# Designing a minibinder for F(420)H(2) dehydrogenase subunit O

How can a small helical protein grip a surface that mixes positive charges, aromatic rings and exposed backbone? This site on F(420)H(2) dehydrogenase subunit O from Methanosarcina mazei has all three, and any polar group that a binder covers needs a replacement for the water it loses. Every structure and binding outcome here is computed, and none comes from measurement.

Target sequence: MTDCDLCGKGIPTVIPVRTYPPLLRFAYPEGVWKGLCETCLDSAQKTYLEVNRNHTSCRRGKCSLCGSKTGVFSVELQIPDFSKGIVRKDVDVCYRCLKLVDEAYIRYKREQIEQDHEQGRIHGHEHVHPH

Starting minibinder, 65 residues: SSAREELWIVRQLMEFLRAMLRKLEEREGSEEDEEMARIIRMALLYLADMEEQLEFEIKFSKADN

Modelled complex:
Amino acid sequence: MTDCDLCGKGIPTVIPVRTYPPLLRFAYPEGVWKGLCETCLDSAQKTYLEVNRNHTSCRRGKCSLCGSKTGVFSVELQIPDFSKGIVRKDVDVCYRCLKLVDEAYIRYKREQIEQDHEQGRIHGHEHVHPH
Amino acid sequence: SSAREELWIVRQLMEFLRAMLRKLEEREGSEEDEEMARIIRMALLYLADMEEQLEFEIKFSKADN
């Protein structure tokens, strides 16, 4: 069980996202891996696209992924809650981390497509009518 | 101070540290010189991260529309 680094939900597997925390930069020059659940990955990636499309203004804050005090954007998380169903919570994420989330999102979706193609395209295992 | 002023300061510090690093690399590599060079490289890495973050902040600092 690993906790999502944005919403804190305990899940069996997280999707890795590279970050560059400034306080750890010397010890980890290649960056530090954070882990996101799929829902938070989707939310942050959507925010990245919206920021680029709308040229959303940032504000100075602390990034929830890398800890940098820099320009941040609000990412709306959807957090399951036993008493309320879904709680919406905003967290701050800097543009660099949003860009790294987008890269991780693309990698994750490509890997899923490749796995689906291999499983669905094995000879004699397709759901379409074989000859 | 504005993000643009901070960026200028960061760039000036980086240039200063790069000049210091060049001088250290031109000398024989004593243990003290190598430790100082390591510290300078760490500072430059940190400043490069700050530079990039300030550049992004400036890029998105204006809500014109």
């Amino acid at each position: 069980m690993t906790d999502c680094d944005l919403c804190g939900k305990g899940i069996p597997t997280v999707i890795p996202v590279r970050t560059y925390p400034p306080l750890l930069r010397f010890a980890y020059p290649e960056g530090v891996w954070k882990g996101l659940c799929e829902t938070c990955l989707d939310s942050a990636q959507k925010t990245y696209l919206e920021v680029n499309r709308n040229h959303t203004s940032c504000r100075r804050g602390k990034c929830s992924l890398c800890g940098s005090k820099t320009g941040v954007f609000s990412v709306e998380l959807q957090i399951p809650d036993f008493s309320k169903g879904i709680v919406r919570k905003d967290v701050d994420v800097c543009y660099r981390c949003l860009k790294l989330v987008d890269e991780a999102y693309i990698r994750y979706k490509r890997e899923q497509i490749e796995q689906d193609h291999e499983q669905g395209r094995i000879h004699g295992h397709e759901h379409v009518h074989p000859h | 101070s504005s993000a643009r002023e901070e960026l200028w300061i960061v760039r000036q510090l980086m240039e200063f540290l790069r000049a210091m690093l060049r001088k250290l690399e031109e000398r024989e590599g004593s243990e003290e010189d190598e430790e100082m060079a390591r510290i300078i490289r760490m500072a430059l890495l940190y400043l490069a991260d700050m530079e990039e973050q300030l550049e992004f902040e400036i890029k998105f600092s204006k809500a014109d529309n």

The binder meets the target mainly through its second helix. Each round applies several swaps to the current lead, the best design so far. Swaps always refer to the binder, and target residues are identified as such.

## Q53S+L54Y+F56W+E57Q

In the second helix, Q53 contacts target S68, T70 and R96, while L54 grazes target R60. F56 rests against target Y95 and R96, and E57 forms a salt bridge with target R60. True or false: Q53S+L54Y+F56W+E57Q costs predicted binding?

True, and heavily, so the starting design stays. No reliable bound arrangement emerges. Losing the E57 charge pair may contribute, but the swaps cannot be separated.

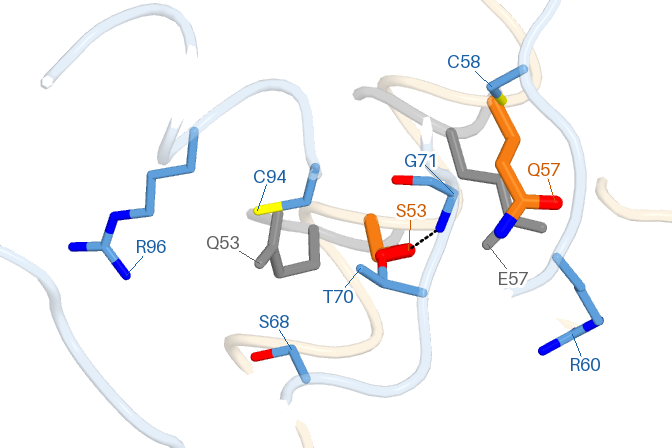
Q53S and E57Q are shown near target R60, S68, T70 and R96, with old side chains gray, new ones orange and target residues blue. The close-ups each come from a single predicted structure, whose polar contacts are dashed; only those that persist from model to model count as bonds in the text.

## A3P+A63P

A3, early in the first helix, brushes target R60, and A63 in the tail has no lasting contact. Is A3P+A63P likely to strengthen binding?

Yes, predicted binding improves, and this becomes the current lead. The prolines make no new contacts, though Q53 gains a backbone hydrogen bond with target T70. Proline restricts backbone motion and may steady the chain ends.

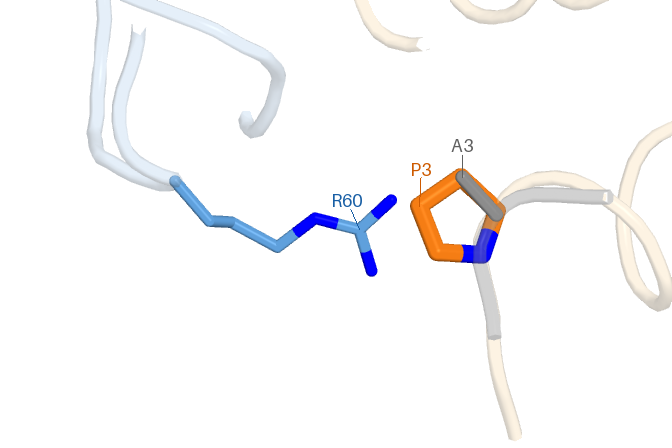
A3P is shown beside target R60.

## M42G+Q53N+F56N+K62P

M42 in the second helix leans on target F26, and Q53 hydrogen-bonds to target S68 and T70. F56 covers target Y95 and R96, while K62 in the tail skims target S57. What does M42G+Q53N+F56N+K62P do to binding?

Predicted binding is about the same, and the lead stays. G42 hardly reaches target F26, N53 and N56 retain packing against target T70 and Y95 respectively, and P62 settles against target S57. The larger side chains may be dispensable, or gains may offset losses.

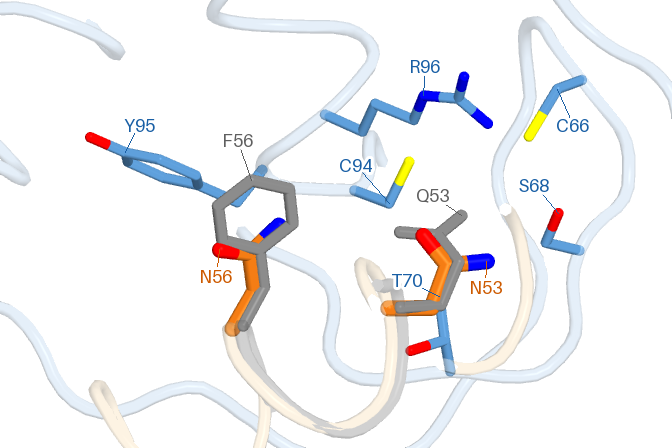
Q53N and F56N are shown with target S68, T70, Y95 and R96.

## W8A+F56N

W8 in the first helix has no regular target partner, whereas F56 lies against target Y95 and R96. Is W8A+F56N a gain, a loss or a wash?

A predicted wash, so neither swap is kept. N56 still meets target Y95, and D49 and E52 add packing against target R96, perhaps compensating for the missing ring.

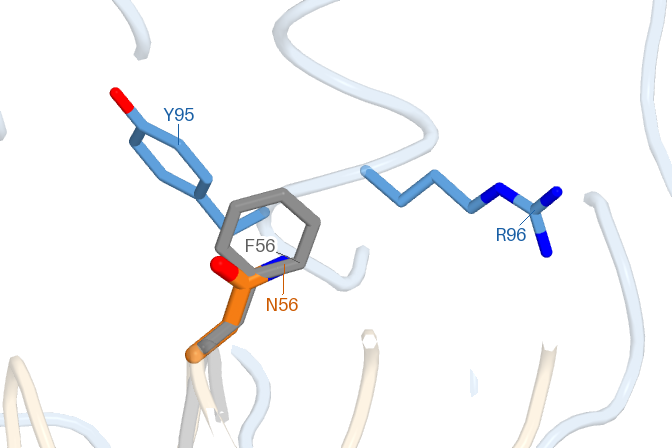
F56N is shown beside target Y95 and R96.

## M42F+Q53E+F56K+K59W

M42 touches target F26, Q53 and F56 both reach target R96, and K59 has a backbone hydrogen bond with target H55. True or false: M42F+Q53E+F56K+K59W weakens modelled binding?

True, by a wide margin, and the lead stands. The binder cannot be placed with confidence. Lysine near target R96 could be repelled, and the added rings could crowd the interface.

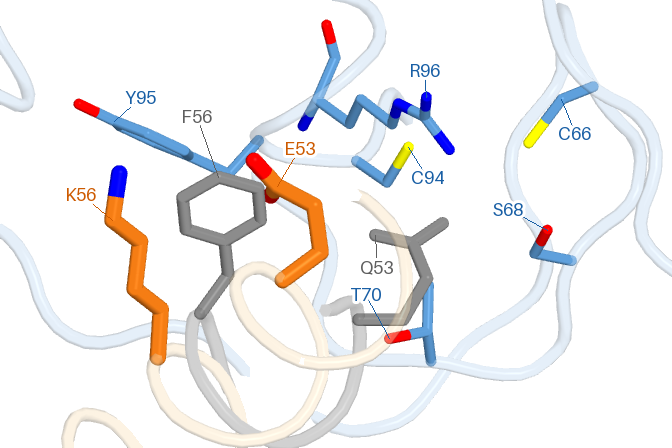
Q53E and F56K are shown with target S68, T70, Y95 and R96.

## D49F+E57L+F60T+K62Q

In the second helix, D49 forms salt bridges with target R25 and R96, and E57 with target R60. F60 nestles among target V51, H55, C58, F73 and Y95, while K62 grazes target S57. Is D49F+E57L+F60T+K62Q likely to tighten binding?

No, the prediction is far worse, and the swaps are dropped. There is no dependable pose, plausibly because the charge pairs and the enclosed ring disappear together.

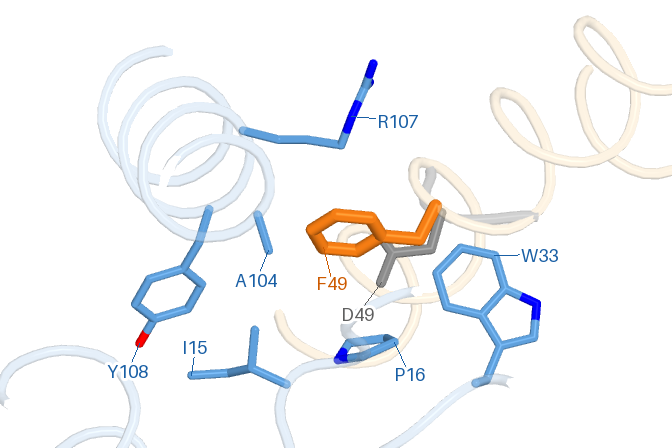
D49F is shown near target I15, W33, R107 and Y108, with the old binder overlaid on the new pose.

## E6Q+M42I+F60H+K62Y

E6 in the first helix pairs with target R60, and M42 meets target F26. F60 fills the pocket by target V51 and F73, and K62 brushes target S57. What follows from E6Q+M42I+F60H+K62Y?

Computed binding becomes much weaker, leaving the lead in place. No trustworthy complex emerges. The more polar histidine may suit the largely nonpolar pocket poorly, though losing the charge of E6 could also matter.

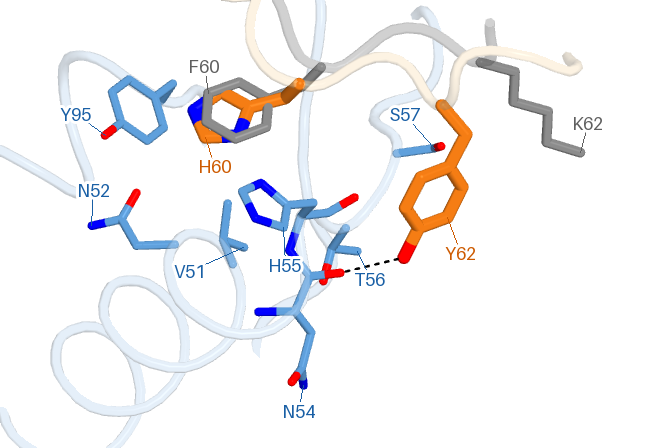
F60H and K62Y are shown with target V51, H55, S57 and Y95.

## D49W+E57T

D49 pairs with target R25 and R96, and E57 with target R60. A quick check on D49W+E57T: gain, loss or wash?

A large predicted loss, so the lead is unchanged. The binder's placement becomes uncertain even with F60 present. Both swaps remove an acid facing arginine, which suggests that charge pairing helps position the helix.

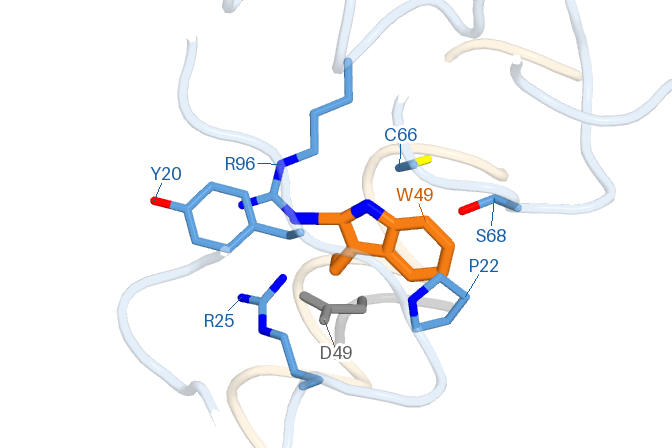
D49W is shown near target Y20, P22, R25 and R96.

## F56N+K62P

F56 contacts target Y95 and R96, while K62 only just reaches target S57. True or false: F56N+K62P sacrifices some binding?

False, predicted binding rises slightly, and this becomes the current lead. N56 keeps contact with target Y95, and P62 rests against target S57. Proline may help shape the tail, but the benefit is small and was not apparent when this pair accompanied M42G+Q53N.

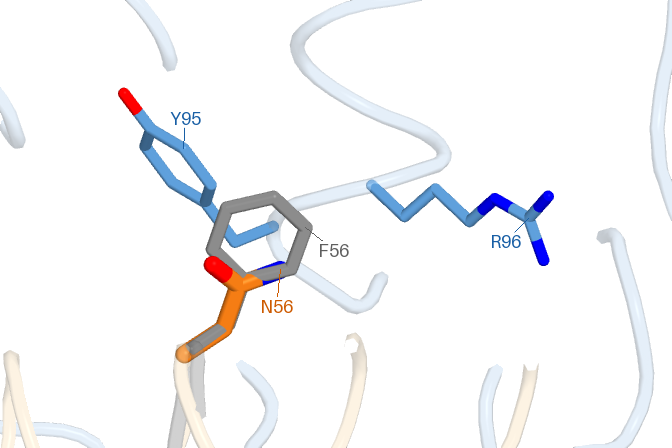
F56N is shown next to target Y95 and R96.

## D49W+N56Y

D49 bridges target R25 and R96, and N56 touches target Y95. Should D49W+N56Y be expected to strengthen binding?

No, modelled binding weakens, and the lead holds. W49 lies against target Y20, Y28, P29 and R96, and Y56 against target Y95 and R96. However, the D49 salt bridges vanish, M42 changes partners and Q53 loses its hydrogen bond to target S68. Aromatic packing seems a poor trade for these polar interactions.

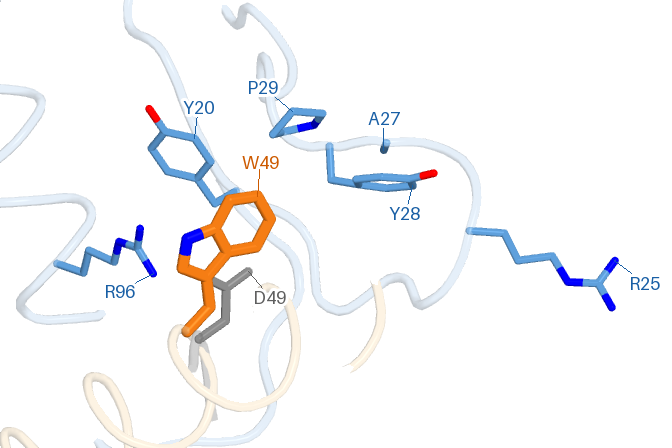
D49W is shown among target Y20, R25, Y28, P29 and R96.

## E15A+M42G+Q53N+N56D

E15 in the first helix has no lasting target contact. M42 touches target F26 and P29, Q53 bonds to target S68 and T70, and N56 meets target Y95. How does E15A+M42G+Q53N+N56D affect binding?

The prediction scarcely moves, and the swaps are set aside. Position 42 loses most of its packing, N53 holds target T70 but not S68, and D56 stays against target Y95. A new salt bridge from E52 to target K99 may offset the losses.

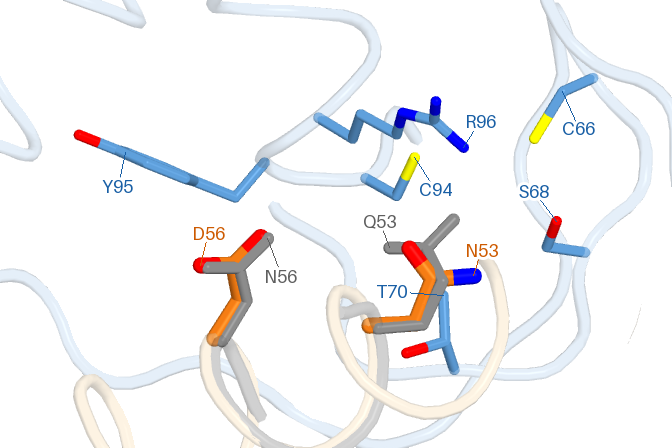
Q53N and N56D are shown with target S68, T70, Y95 and R96.

## E32R+E34R

E32 and E34 sit early in the second helix without consistent target partners. Is E32R+E34R a gain, a loss or a wash?

A computed wash, and the lead remains. Neither arginine engages the target, although E57 adds packing against target T70. Charge reversal is probably tolerated because these positions lie outside the interface.

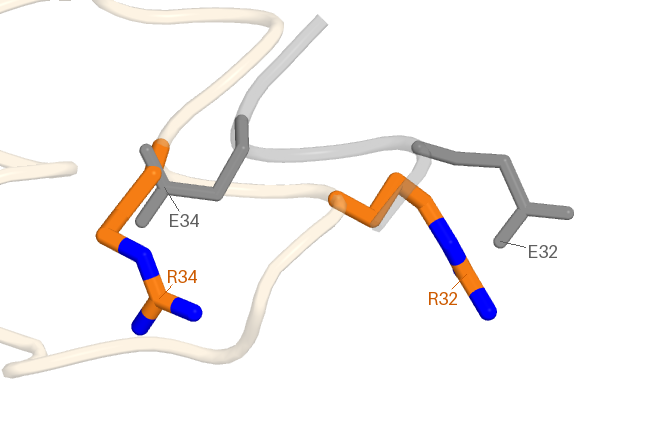
E32R and E34R are shown with no target residue close enough to draw.

## I9V+K23R+Q53N+S61A

I9 and K23 in the first helix make no sustained target contact. Q53 bonds to target S68 and T70, and S61 in the tail skims target S57 and C58. True or false: I9V+K23R+Q53N+S61A reduces binding?

False, predicted binding improves, and all four swaps enter the current lead. N53 keeps the packing and backbone hydrogen bond with target T70 but loses the bond to target S68. A61 touches as lightly as serine did, and V9 and R23 remain unengaged. These contacts do not explain the gain.

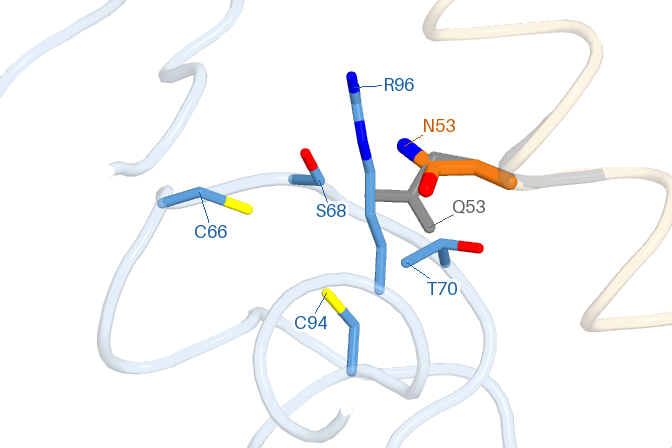
Q53N is shown near target S68, T70 and R96.

## A43M+N56D+A61S+P62K

A43 in the second helix has no regular partner, and N56 meets target Y95. A61 brushes target S57 and C58, and P62 rests on target S57. Is A43M+N56D+A61S+P62K likely to improve binding?

No, it is predicted to weaken it, so the lead stays. M43 grazes target F26, and the other swapped positions keep their partners. E52 gains a salt bridge to target K99, while K59 loses its backbone bond to target H55. Undoing the earlier tail swaps may loosen that end, but no single cause is isolated.

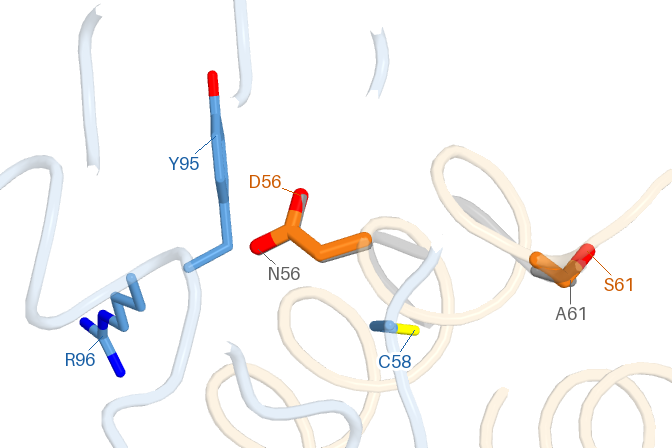
N56D and A61S are shown with target C58, Y95 and R96.

## D49S+N53E+N56L+F60I

D49 pairs with target R25 and R96, N53 and N56 meet target T70 and Y95 respectively, and F60 occupies the pocket. What consequence does D49S+N53E+N56L+F60I have?

Predicted binding falls steeply, and the swaps are discarded. No convincing pose remains. Serine lacks the charge of aspartate, and branched isoleucine may not fill a space that suits a flat ring.

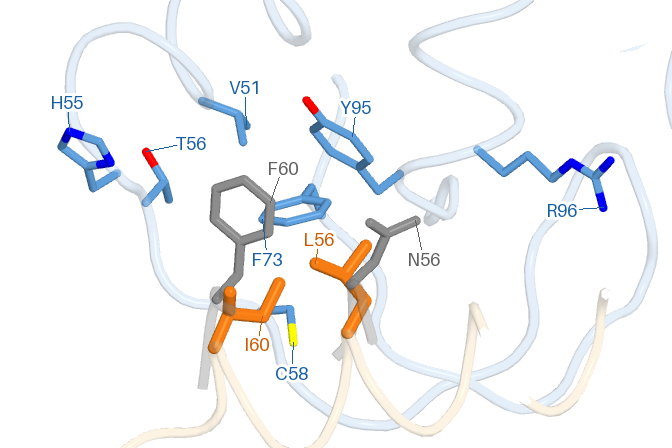
F60I and N56L are shown with target V51, H55, C58, F73 and Y95.

## E15A+E26A+M42G+A43M

E15 and E26 in the first helix lack stable target contacts, as does A43, while M42 leans on target F26. Does E15A+E26A+M42G+A43M bring a gain, a loss or a wash?

A wash in the prediction, and the lead is retained. G42 and M43 only brush target F26. K59 and F60 lose their contacts with target H55, perhaps balanced by L45 and D49 packing against target R25.

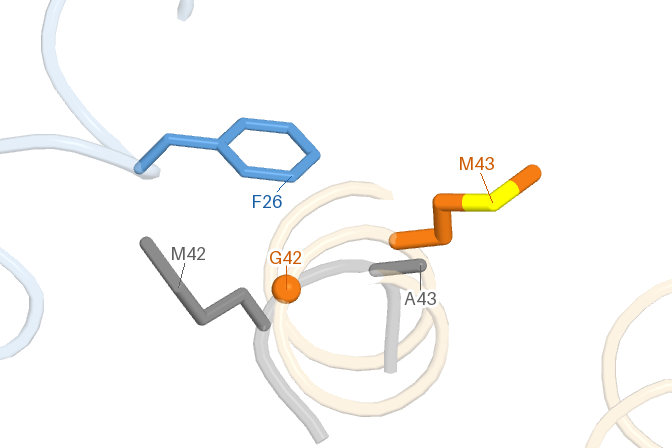
M42G and A43M are shown beside target F26.

## E31M+E35M

E31 and E35, early in the second helix, have no persistent target contact. True or false: E31M+E35M costs binding?

False, modelled binding stays about level, and the lead is unchanged. Some packing is added elsewhere, against target R25 and H55, but neither methionine finds a partner. They are probably too distant for their hydrophobicity to help.

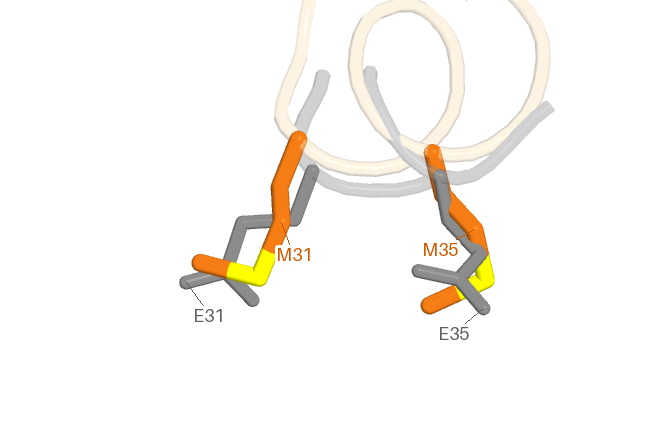
E31M and E35M are shown without any nearby target residue.

## E57Q+P62S

E57 pairs with target R60 and lies against target G71, while P62 sits on target S57. Is E57Q+P62S likely to strengthen binding?

No, predicted binding is far weaker, and the lead stands. Q57 merely grazes target C58, R60, T70 and G71, and S62 skims target S57. E6 also loses its salt bridge to target R60, and K59 its bond to target H55. Glutamine has nearly the shape of glutamate, so the missing charge is a likely cause, though P62S may contribute.

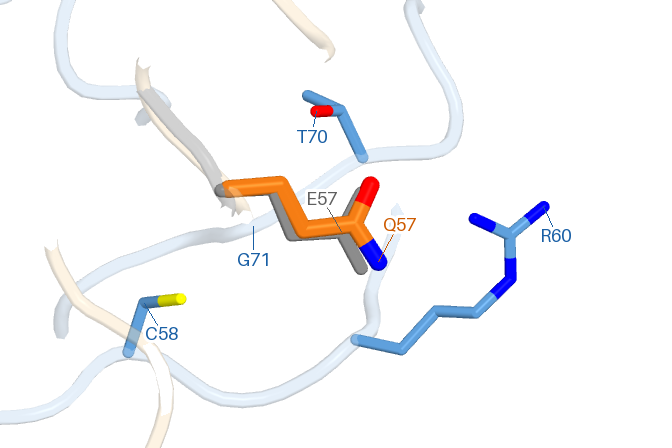
E57Q is shown with target C58, R60, T70 and G71.

## M42G+P62K

M42 rests against target F26, and P62 against target S57. What does M42G+P62K mean for binding?

Little change is predicted, and the lead is kept. Both contacts fade, as do the backbone bonds to target T70 and H55, while L45 and D49 gain packing against target R25. Tolerating the loss of P62 here suggests that E57Q was the more damaging swap in the previous round.

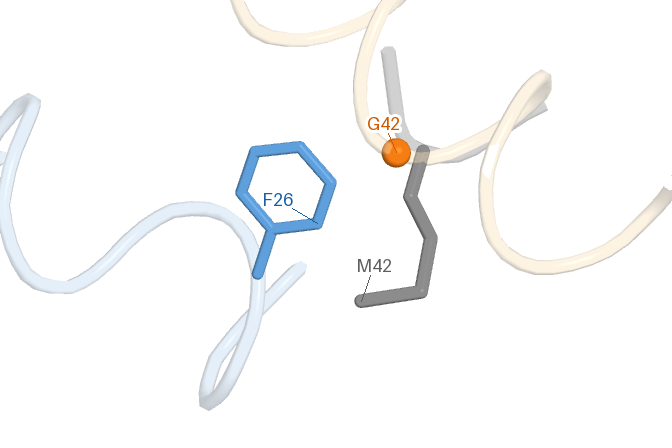
M42G is shown next to target F26.

## What does this target want from a binder?

The best design carries A3P+I9V+K23R+Q53N+F56N+S61A+K62P+A63P. Its predicted binding is far better than that of the start, with moderate confidence in the modelled interface.

Final sequence: SSPREELWVVRQLMEFLRAMLRRLEEREGSEEDEEMARIIRMALLYLADMEENLENEIKFAPPDN

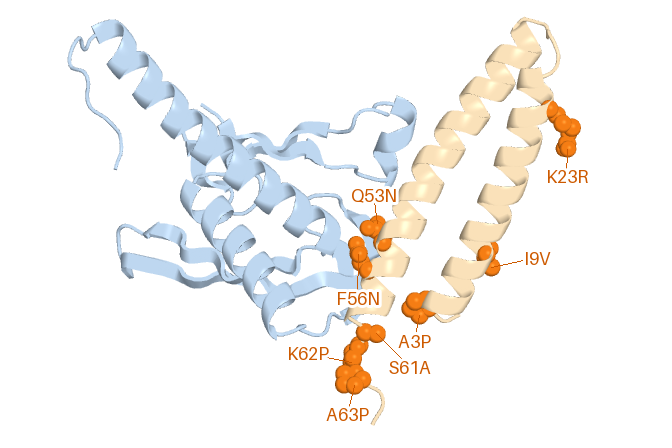
The final complex is shown with the target pale blue, the binder pale orange and side chains that differ from the start as orange spheres.

The predictions favor acids facing the target's arginines: binder D49 at target R25 and R96, binder E52 at target R96, and binder E57 and E6 at target R60. They also favor phenylalanine at binder position 60, with its ring among target V51, H55, C58, F73 and Y95 and its backbone bonded to target C58. Every round that replaces D49, E57 or F60 fares worse, though always alongside other swaps. E52 is untested, and E6 changes only together with F60.

Asparagine suffices at binder positions 53 and 56, against target T70 and Y95. Prolines near the chain ends and alanine at 61 belong to favorable combinations, without earning individual credit. Binder L45 and Y46 supply untested packing against target P29 and P22, while M42 appears dispensable and changes at 31, 32, 34 and 35 make little difference.

The predictions argue against trading interface acids for neutral or bulky side chains, and against putting a smaller or more polar residue in place of binder F60.